Binder design against a nucleoside 2-deoxyribosyltransferase

The target is nucleoside 2-deoxyribosyltransferase from a Candidatus Woesearchaeota archaeon.

Target sequence: MKVYIAGPLWKPEDRIILEKIAFFCKEKNIKTFLPHRDVGIYEKGSSKKFFEKDSKEIDNCNLIIAVLDWKSVGSGTAWEIGYAYAKNIPVIALVEDLKSINTYDRMCTMVFNSVIMFDSLEKLQKEIIKRKKGLKL

Starting binder: MSLVEKIEKKIEKLFKMPLKESKKNVKYFLEYAYGQLEEIEKKLKESNGKDKKLKEQYKELKKVLKKYGFPFPK

This is the structural model for those sequences.
């Protein structure tokens, strides 16, 4: 089982969420891909190379795990969700504030209707294990 | 316990604590870890880059930070 992990990478408090998910997966013998982990798109002409690598890695994954901010979904994360949907690759998402606000008015309809949402890391982690068991590994 | 081992243990603890605590503590960890890198850089500059043991410590610390997804500061 291999998972693609999508979400904001720049702030430490955002990145730590993605890294905790990756660490959990590694402890469970689940392979992970986390795009732009160690290399930015700073080099001139390198952005196409990263795009091609990231989209290819989605094709090789059984599951997309997204971390979503209810008020704003990054355009890169939204694109990755849409790509996975078209490829029939399931997307599950952590949305920590899902219960506390009327999130339907603020989240993009295309994103909201293409992912399965969880309001805690613990619930997301249980779903990851459930889907691993479903693969009969 | 070496500095590298101490930092690796702090990283593992950071990853295992509840998410809310991880988010609160990650900035303090980074301030500590990057501060250690800066101190080693200062000492290497003072030794004109000739302290072989200190060079290795610097290299290993950068390697551990990269291993766990922490960007190397510029």
């Amino acid at each position: 089982m291999k998972v693609y992990i999508a979400g904001p990478l720049w702030k430490p408090e955002d990145r730590i969420i993605l890294e905790k998910i990756a660490f959990f997966c590694k402890e469970k013998n689940i392979k992970t891909f986390l795009p732009h982990r160690d290399v930015g798109i700073y080099e001139k002409g390198s952005s196409k190379k990263f795009f091609e690598k990231d989209s290819k890695e989605i094709d090789n994954c059984n599951l997309i795990i997204a971390v979503l901010d209810w008020k704003s979904v990054g355009s890169g994360t939204a694109w990755e969700i849409g790509y996975a949907y078209a490829k029939n690759i399931p997307v599950i998402a952590l949305v920590e504030d899902l219960k506390s606000i009327n999130t339907y008015d603020r989240m993009c309809t295309m994103v909201f209707n293409s992912v399965i949402m969880f309001d805690s890391l613990e619930k997301l982690q249980k779903e990851i294990i459930k889907r691993k068991k479903g693969l009969k590994l | 316990m070496s500095l590298v081992e101490k930092i690796e243990k702090k990283i593992e603890k950071l990853f295992k604590m509840p998410l809310k605590e991880s988010k609160k503590n990650v900035k303090y960890f980074l301030e500590y870890a990057y501060g250690q890198l800066e101190e080693i850089e200062k000492k290497l500059k003072e030794s004109n880059g000739k302290d072989k043991k200190l060079k290795e410590q610097y290299k290993e610390l950068k390697k551990v930070l990269k291993k766990y997804g922490f960007p190397f500061p510029k």

All structures and outcomes here are computed rather than measured, with each replacement's effect inferred from a prediction of the interface.

1. Problem: Does alanine in place of Val26, in the binder's second helix, make the starting design less effective at binding? Solution: No, it is predicted to be equally effective, and the start remains the current lead. Like valine, alanine rests against the target's Pro12 and Ile16, so a small nonpolar group seems sufficient. Elsewhere, binder Phe70 meets target Glu19, while binder Gly69 loses a backbone hydrogen bond with target Arg15.

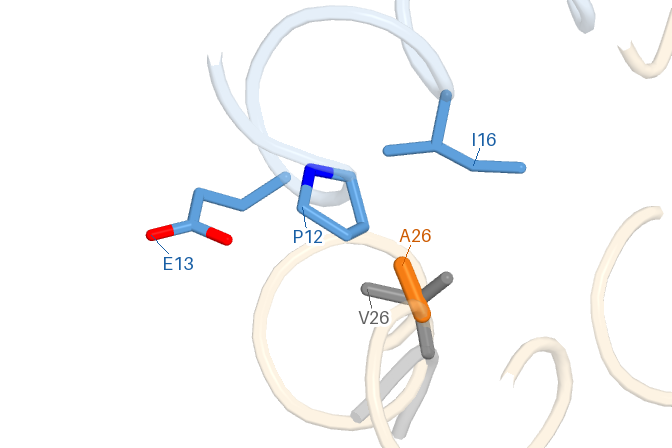
Alanine in place of Val26 near target Pro12, Glu13 and Ile16, with the old side chain gray, the new one orange and target residues blue. The close-ups each come from a single predicted structure, whose polar contacts are dashed; the discussion ignores those that don't recur across predictions.

2. Problem: With proline in place of Ser22, in the second helix, does the binder hold the target more tightly than the current lead does? Solution: No, far less tightly by prediction, and no reliable bound arrangement emerges. Serine lies against the target's Lys20 and hydrogen-bonds to it. Proline lacks the hydroxyl and can distort a helix, and either may explain the loss.

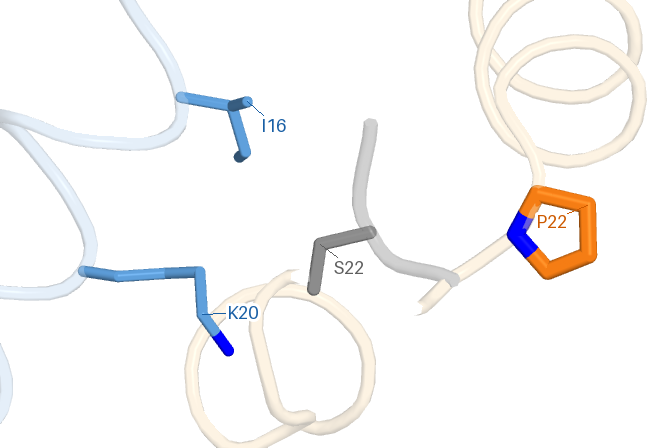
Proline in place of Ser22, overlaid on the earlier pose near target Ile16 and Lys20.

3. Problem: With isoleucine in place of Leu30, also in the second helix, how well does the binder bind? Solution: About as well as before, by prediction, so the current lead stays. Both side chains touch the target's Pro12, which seems indifferent to their branching. Binder Leu19 also picks up contact with target Glu96.

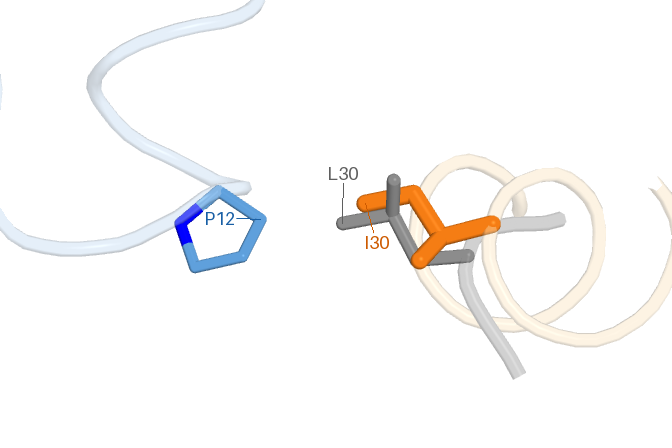
Isoleucine in place of Leu30, beside target Pro12.

4. Problem: If we put histidine in place of Tyr68, in the third helix, should the binder improve? Solution: No meaningful change is expected, and tyrosine stays. It only grazes the target's Glu19, whereas histidine forms a backbone hydrogen bond with target Lys20 as the binder shifts. Binder Phe15 leaves target Lys20 and Phe23 for Ile17, Leu121 and Glu122, and binder Leu14 loses target Ile16. The gains and losses apparently cancel.

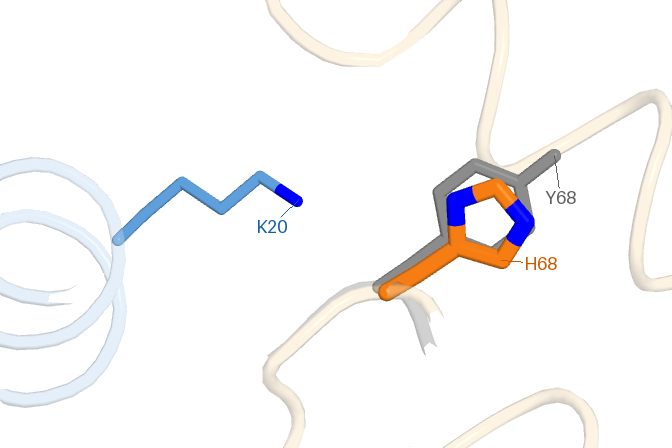
Histidine in place of Tyr68 near target Lys20, with the old binder overlaid on the new pose.

5. Problem: Does tyrosine in place of Leu19, in the second helix, make the binder less effective? Solution: Yes, binding is predicted to weaken, and the binder's placement becomes uncertain. Leucine nestles among the target's Ile17, Lys20 and Leu121. A larger, rigid ring with a polar tip probably fits this largely nonpolar site less well.

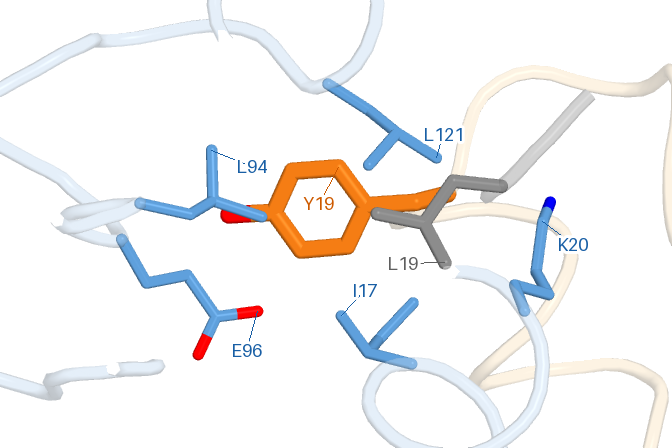
Tyrosine in place of Leu19, among target Ile17, Lys20, Leu94, Glu96 and Leu121.

6. Problem: With leucine in place of Phe15, phenylalanine in place of Leu19 and glutamate in place of Ser22, does the binder hold more tightly than the current lead? Solution: No, the model has it binding far less tightly, with no dependable pose. Phe15, in the first helix, originally touches the target's Ile16, Glu19 and Phe23, and all three original residues engage target Lys20. The ring at position 19 recalls trial 5, but no single replacement can be blamed.

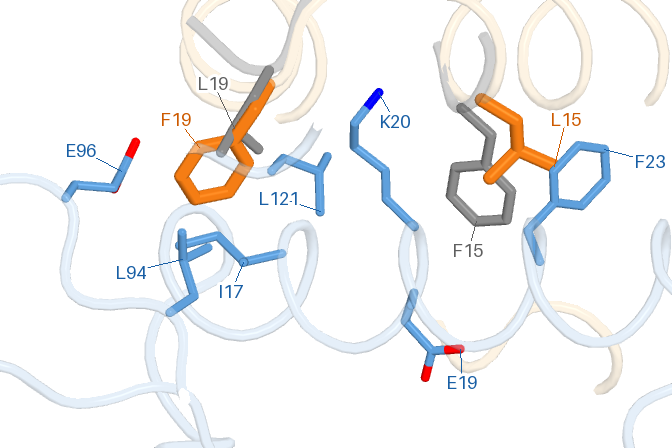
Phenylalanine in place of Leu19 and leucine in place of Phe15, overlaid on the earlier pose near target Ile17, Lys20, Phe23 and Leu121.

7. Problem: With histidine in place of Phe15, how well does the binder bind? Solution: The prediction is about as well as before, leaving the current lead unchanged. Histidine keeps the backbone hydrogen bond with the target's Lys20 and the contact with Phe23, but gives up Ile16 and Glu19. Those last contacts seem dispensable for this smaller ring.

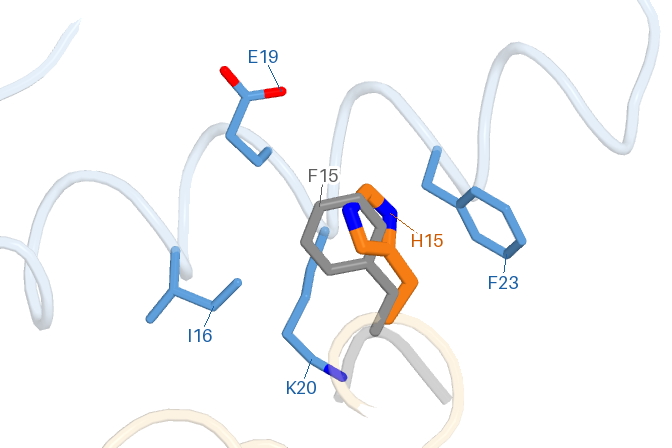
Histidine in place of Phe15, near target Ile16, Glu19, Lys20 and Phe23.

8. Problem: If we put lysine in place of Phe15, should the binder improve? Solution: No, expect a steep decline, with no trustworthy bound structure. Phenylalanine covers a partly nonpolar patch around the target's Ile16 and Phe23. A flexible, positively charged chain may cover it poorly and be repelled by target Lys20, even with Glu19 nearby.

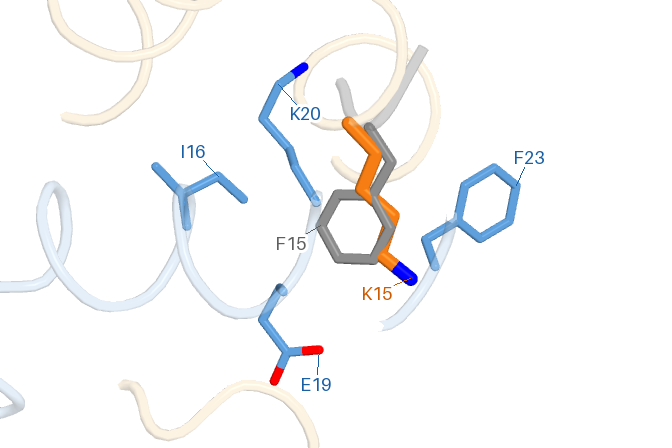
Lysine in place of Phe15, near target Ile16, Glu19, Lys20 and Phe23.

9. Problem: Does leucine in place of Phe15, on its own, make the binder less effective? Solution: No, it is predicted to be more effective, and this becomes the current lead. Leucine retains the target's Glu19 and Phe23 and the backbone hydrogen bond with Lys20. It gives up Ile16 but now presses against Lys20, probably suiting the nonpolar stem of that side chain. Trial 6's decline therefore seems to involve its other replacements.

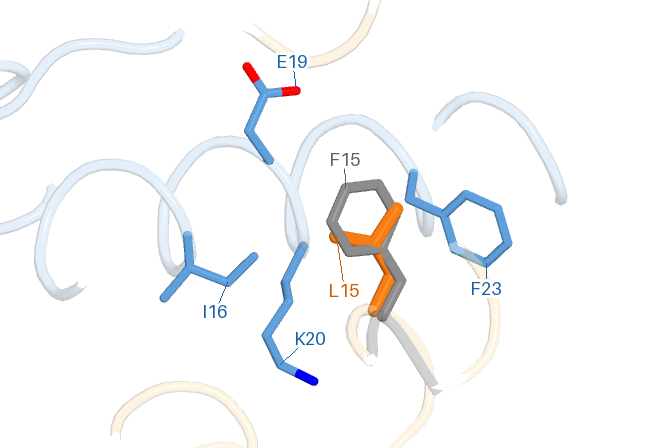
Leucine in place of Phe15, near target Ile16, Glu19, Lys20 and Phe23.

10. Problem: With threonine in place of Val4, phenylalanine in place of Leu14 and tyrosine in place of Leu19, does the binder hold more tightly than the current lead? Solution: No, far less tightly in the model, which cannot place it with confidence. In the first helix, Val4 has no lasting target contact, while Leu14 leans on the target's Ile16. Tyrosine at position 19 was already unfavorable alone, but the share of each replacement here is unknown.

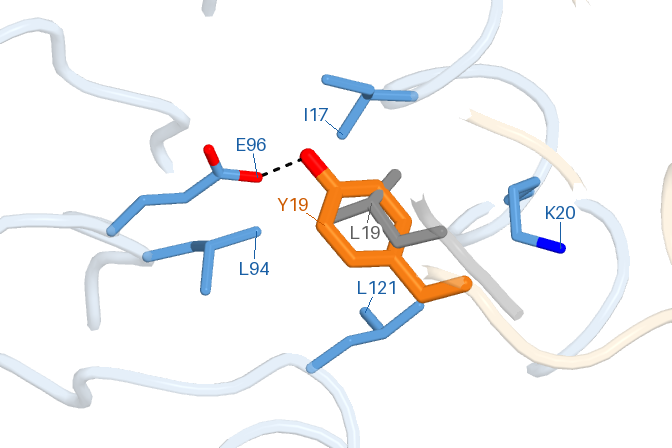
Tyrosine in place of Leu19, near target Ile17, Lys20, Leu94, Glu96 and Leu121.

11. Problem: With valine in place of Leu15, how well does the binder bind? Solution: Less well than before, by prediction, so leucine stays. Valine keeps the target's Lys20 and Phe23 but no longer reaches Glu19, and binder Val26 loses target Ile16. A shorter side chain that branches next to the backbone may fill this site poorly.

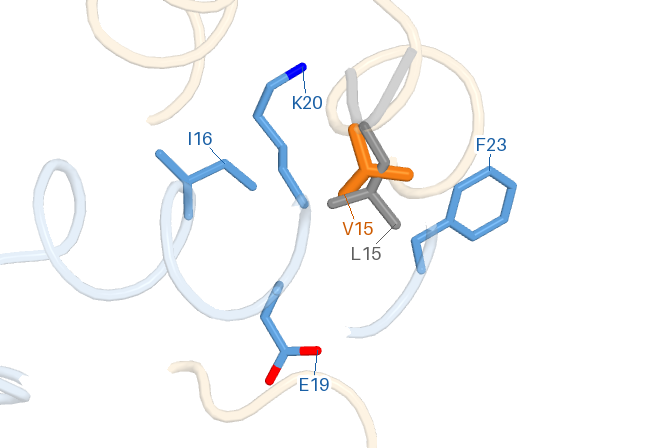
Valine in place of Leu15, near target Ile16, Glu19, Lys20 and Phe23.

12. Problem: If we put glutamate in place of Leu30, glutamate in place of Gln36 and arginine in place of Lys74, should the binder improve? Solution: Yes, improvement is expected, and all three enter the current lead. Glu30 keeps leucine's contact with the target's Pro12 and adds a salt bridge to Arg15. That arginine also gains contact with binder Pro71 while losing its backbone hydrogen bond with binder Gly69. Positions 36, in the second helix, and 74, at the chain's end, make no steady target contact before or after. The salt bridge is a plausible cause, though no trial isolates it.

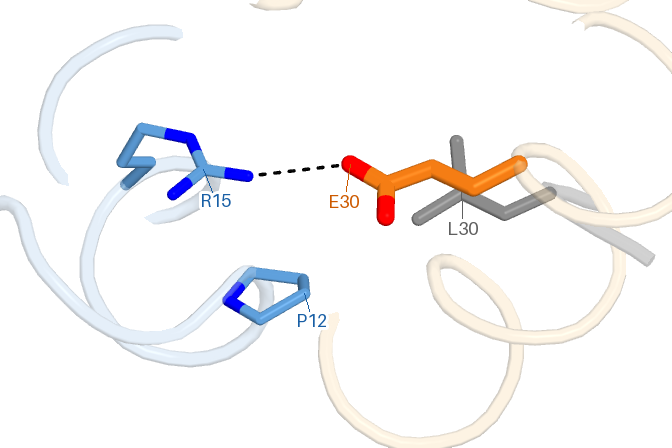
Glutamate in place of Leu30, beside target Pro12 and Arg15.

13. Problem: Does asparagine in place of Lys23, in the second helix, make the binder less effective? Solution: Yes, predicted binding is far weaker. Lysine lays its long stem against the target's Ile17 and forms a salt bridge with Glu96. Short, neutral asparagine does neither and touches target Glu13 instead, suggesting that reach, positive charge or both matter here.

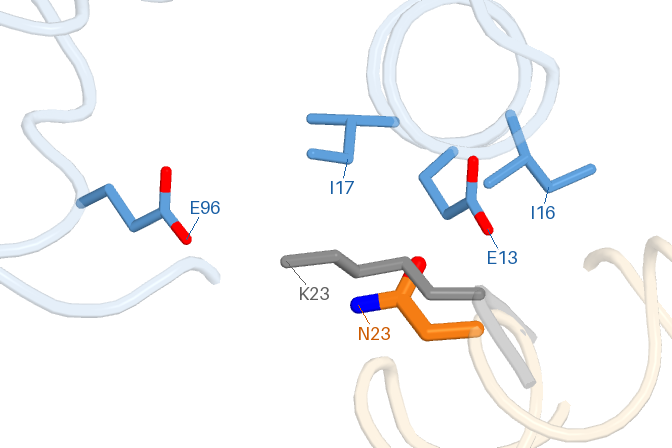
Asparagine in place of Lys23, near target Glu13, Ile16, Ile17 and Glu96.

14. Problem: With leucine in place of Gly69, in the loop after the third helix, does the binder hold more tightly than the current lead? Solution: No, it is modelled as binding less tightly. Glycine brushes the target's Arg15 and Glu19, and leucine brushes only Arg15. Such faint contacts do not explain the decline; the loop may need a backbone shape that glycine adopts more easily.

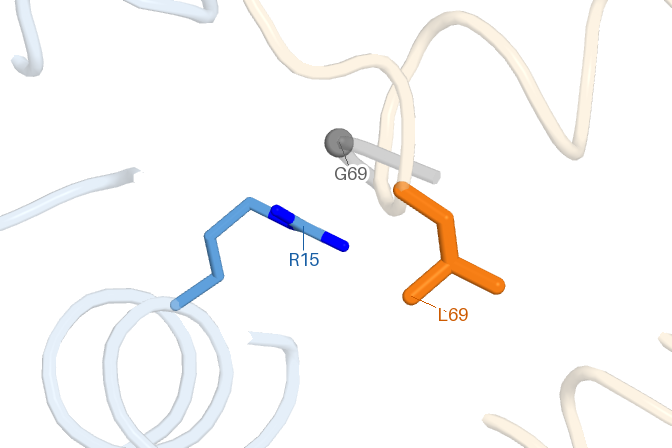
Leucine in place of Gly69 near target Arg15, with the old binder overlaid on the new pose.

15. Problem: With arginine in place of Lys16, in the first helix, how well does the binder bind? Solution: Better than before, by prediction, making this the current lead. Arginine keeps lysine's contact with the target's Phe23 and adds a salt bridge to Glu27, probably helped by its longer reach and broad charged tip. Binder Glu12 also meets target Phe23, and binder Lys67 gains a backbone hydrogen bond with target Arg37.

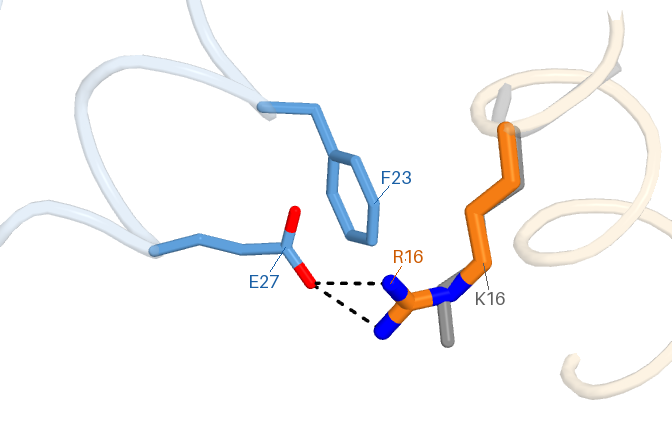
Arginine in place of Lys16, beside target Phe23 and Glu27.

16. Problem: If we put isoleucine in place of Leu15, should the binder improve? Solution: No, expect a large decline. Like valine, isoleucine keeps the target's Lys20 and Phe23 but misses Glu19. Binder Val26 gains target Glu13, but the new contacts of binder Glu12 and Lys67 disappear. Losing Glu19 is unlikely to be the whole cause, since histidine did so harmlessly. Branching next to the backbone, shared by valine and isoleucine, is the likelier problem.

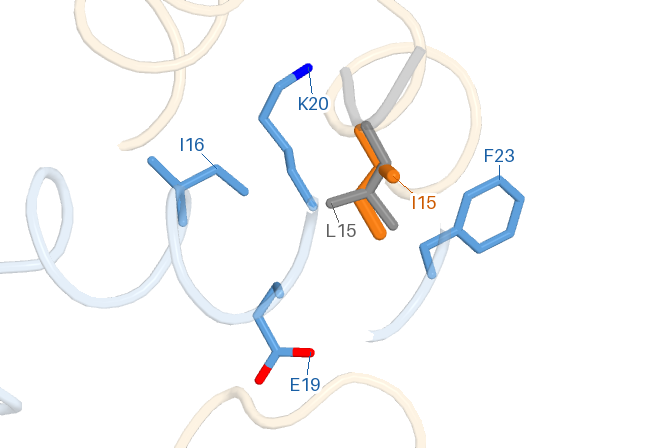
Isoleucine in place of Leu15, near target Ile16, Glu19, Lys20 and Phe23.

17. Problem: Does glutamine in place of Lys66, in the third helix, make the binder less effective? Solution: No, it is predicted to be equally effective, and the current lead keeps lysine. Either residue only skims the target's Arg37, so charge at this peripheral position seems to matter little.

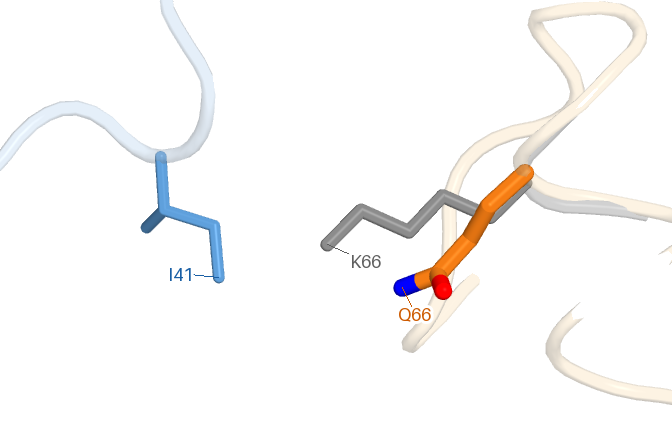
Glutamine in place of Lys66, shown with target Ile41.

18. Problem: With tyrosine in place of Leu19, now on the current lead, does the binder hold more tightly? Solution: No, predicted binding again weakens. Tyrosine keeps leucine's contacts with the target's Ile17, Glu96 and Leu121, reaches Leu94 and hydrogen-bonds to Glu96, but it loses Lys20. The additions apparently do not make up for leucine's fit.

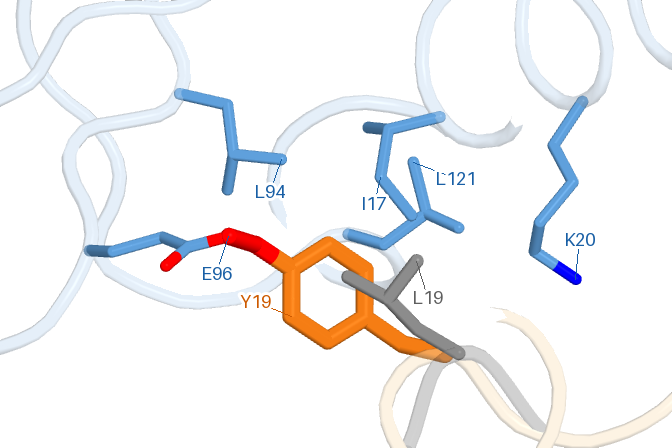
Tyrosine in place of Leu19, among target Ile17, Lys20, Leu94, Glu96 and Leu121.

19. Problem: With asparagine in place of Arg16, alanine in place of Ser22 and glutamine in place of Lys66, how well does the binder bind? Solution: Far less well, by prediction. Asparagine still touches the target's Phe23 but loses the salt bridge to Glu27. Alanine cannot make serine's hydrogen bond to target Lys20 and only grazes it and Ile16. Binder Glu12, Leu14 and Lys67 also lose contacts. Glutamine was harmless alone, so suspicion falls on the other two replacements, whose effects cannot be separated.

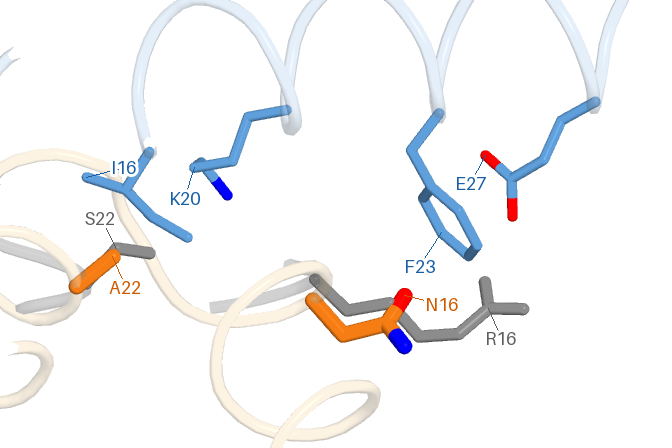
Asparagine in place of Arg16 and alanine in place of Ser22, near target Ile16, Lys20, Phe23 and Glu27.

The best design is the one from trial 15, which carries Leu15, Arg16, Glu30, Glu36 and Arg74. It is predicted to bind far better than the start, with a confidently modelled interface.

Final binder: MSLVEKIEKKIEKLLRMPLKESKKNVKYFEEYAYGELEEIEKKLKESNGKDKKLKEQYKELKKVLKKYGFPFPR

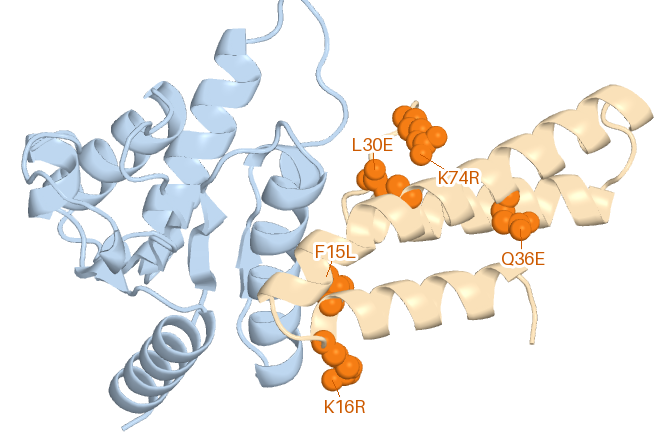
The whole final complex, with the target pale blue, the binder pale orange and side chains that differ from the start as orange spheres.

The predictions favor a binder that covers the target's helical face from Pro12 to Glu27 and surrounds Lys20. At the center, they favor leucine at binder position 15, against target Glu19, Lys20 and Phe23, and leucine at 19, against target Ile17, Lys20 and Leu121. Binder Ser22 hydrogen-bonds to target Lys20, while small or medium nonpolar residues, Leu14 and Val26, cover target Ile16.

Around this center, they favor long side chains that combine nonpolar contact with a complementary charge: binder Arg16 for target Glu27, binder Lys23 for target Glu96 and, less certainly, binder Glu30 for target Arg15. They disfavor lysine, valine or isoleucine at binder position 15, tyrosine at 19, proline at 22, asparagine at 23 and leucine in place of Gly69.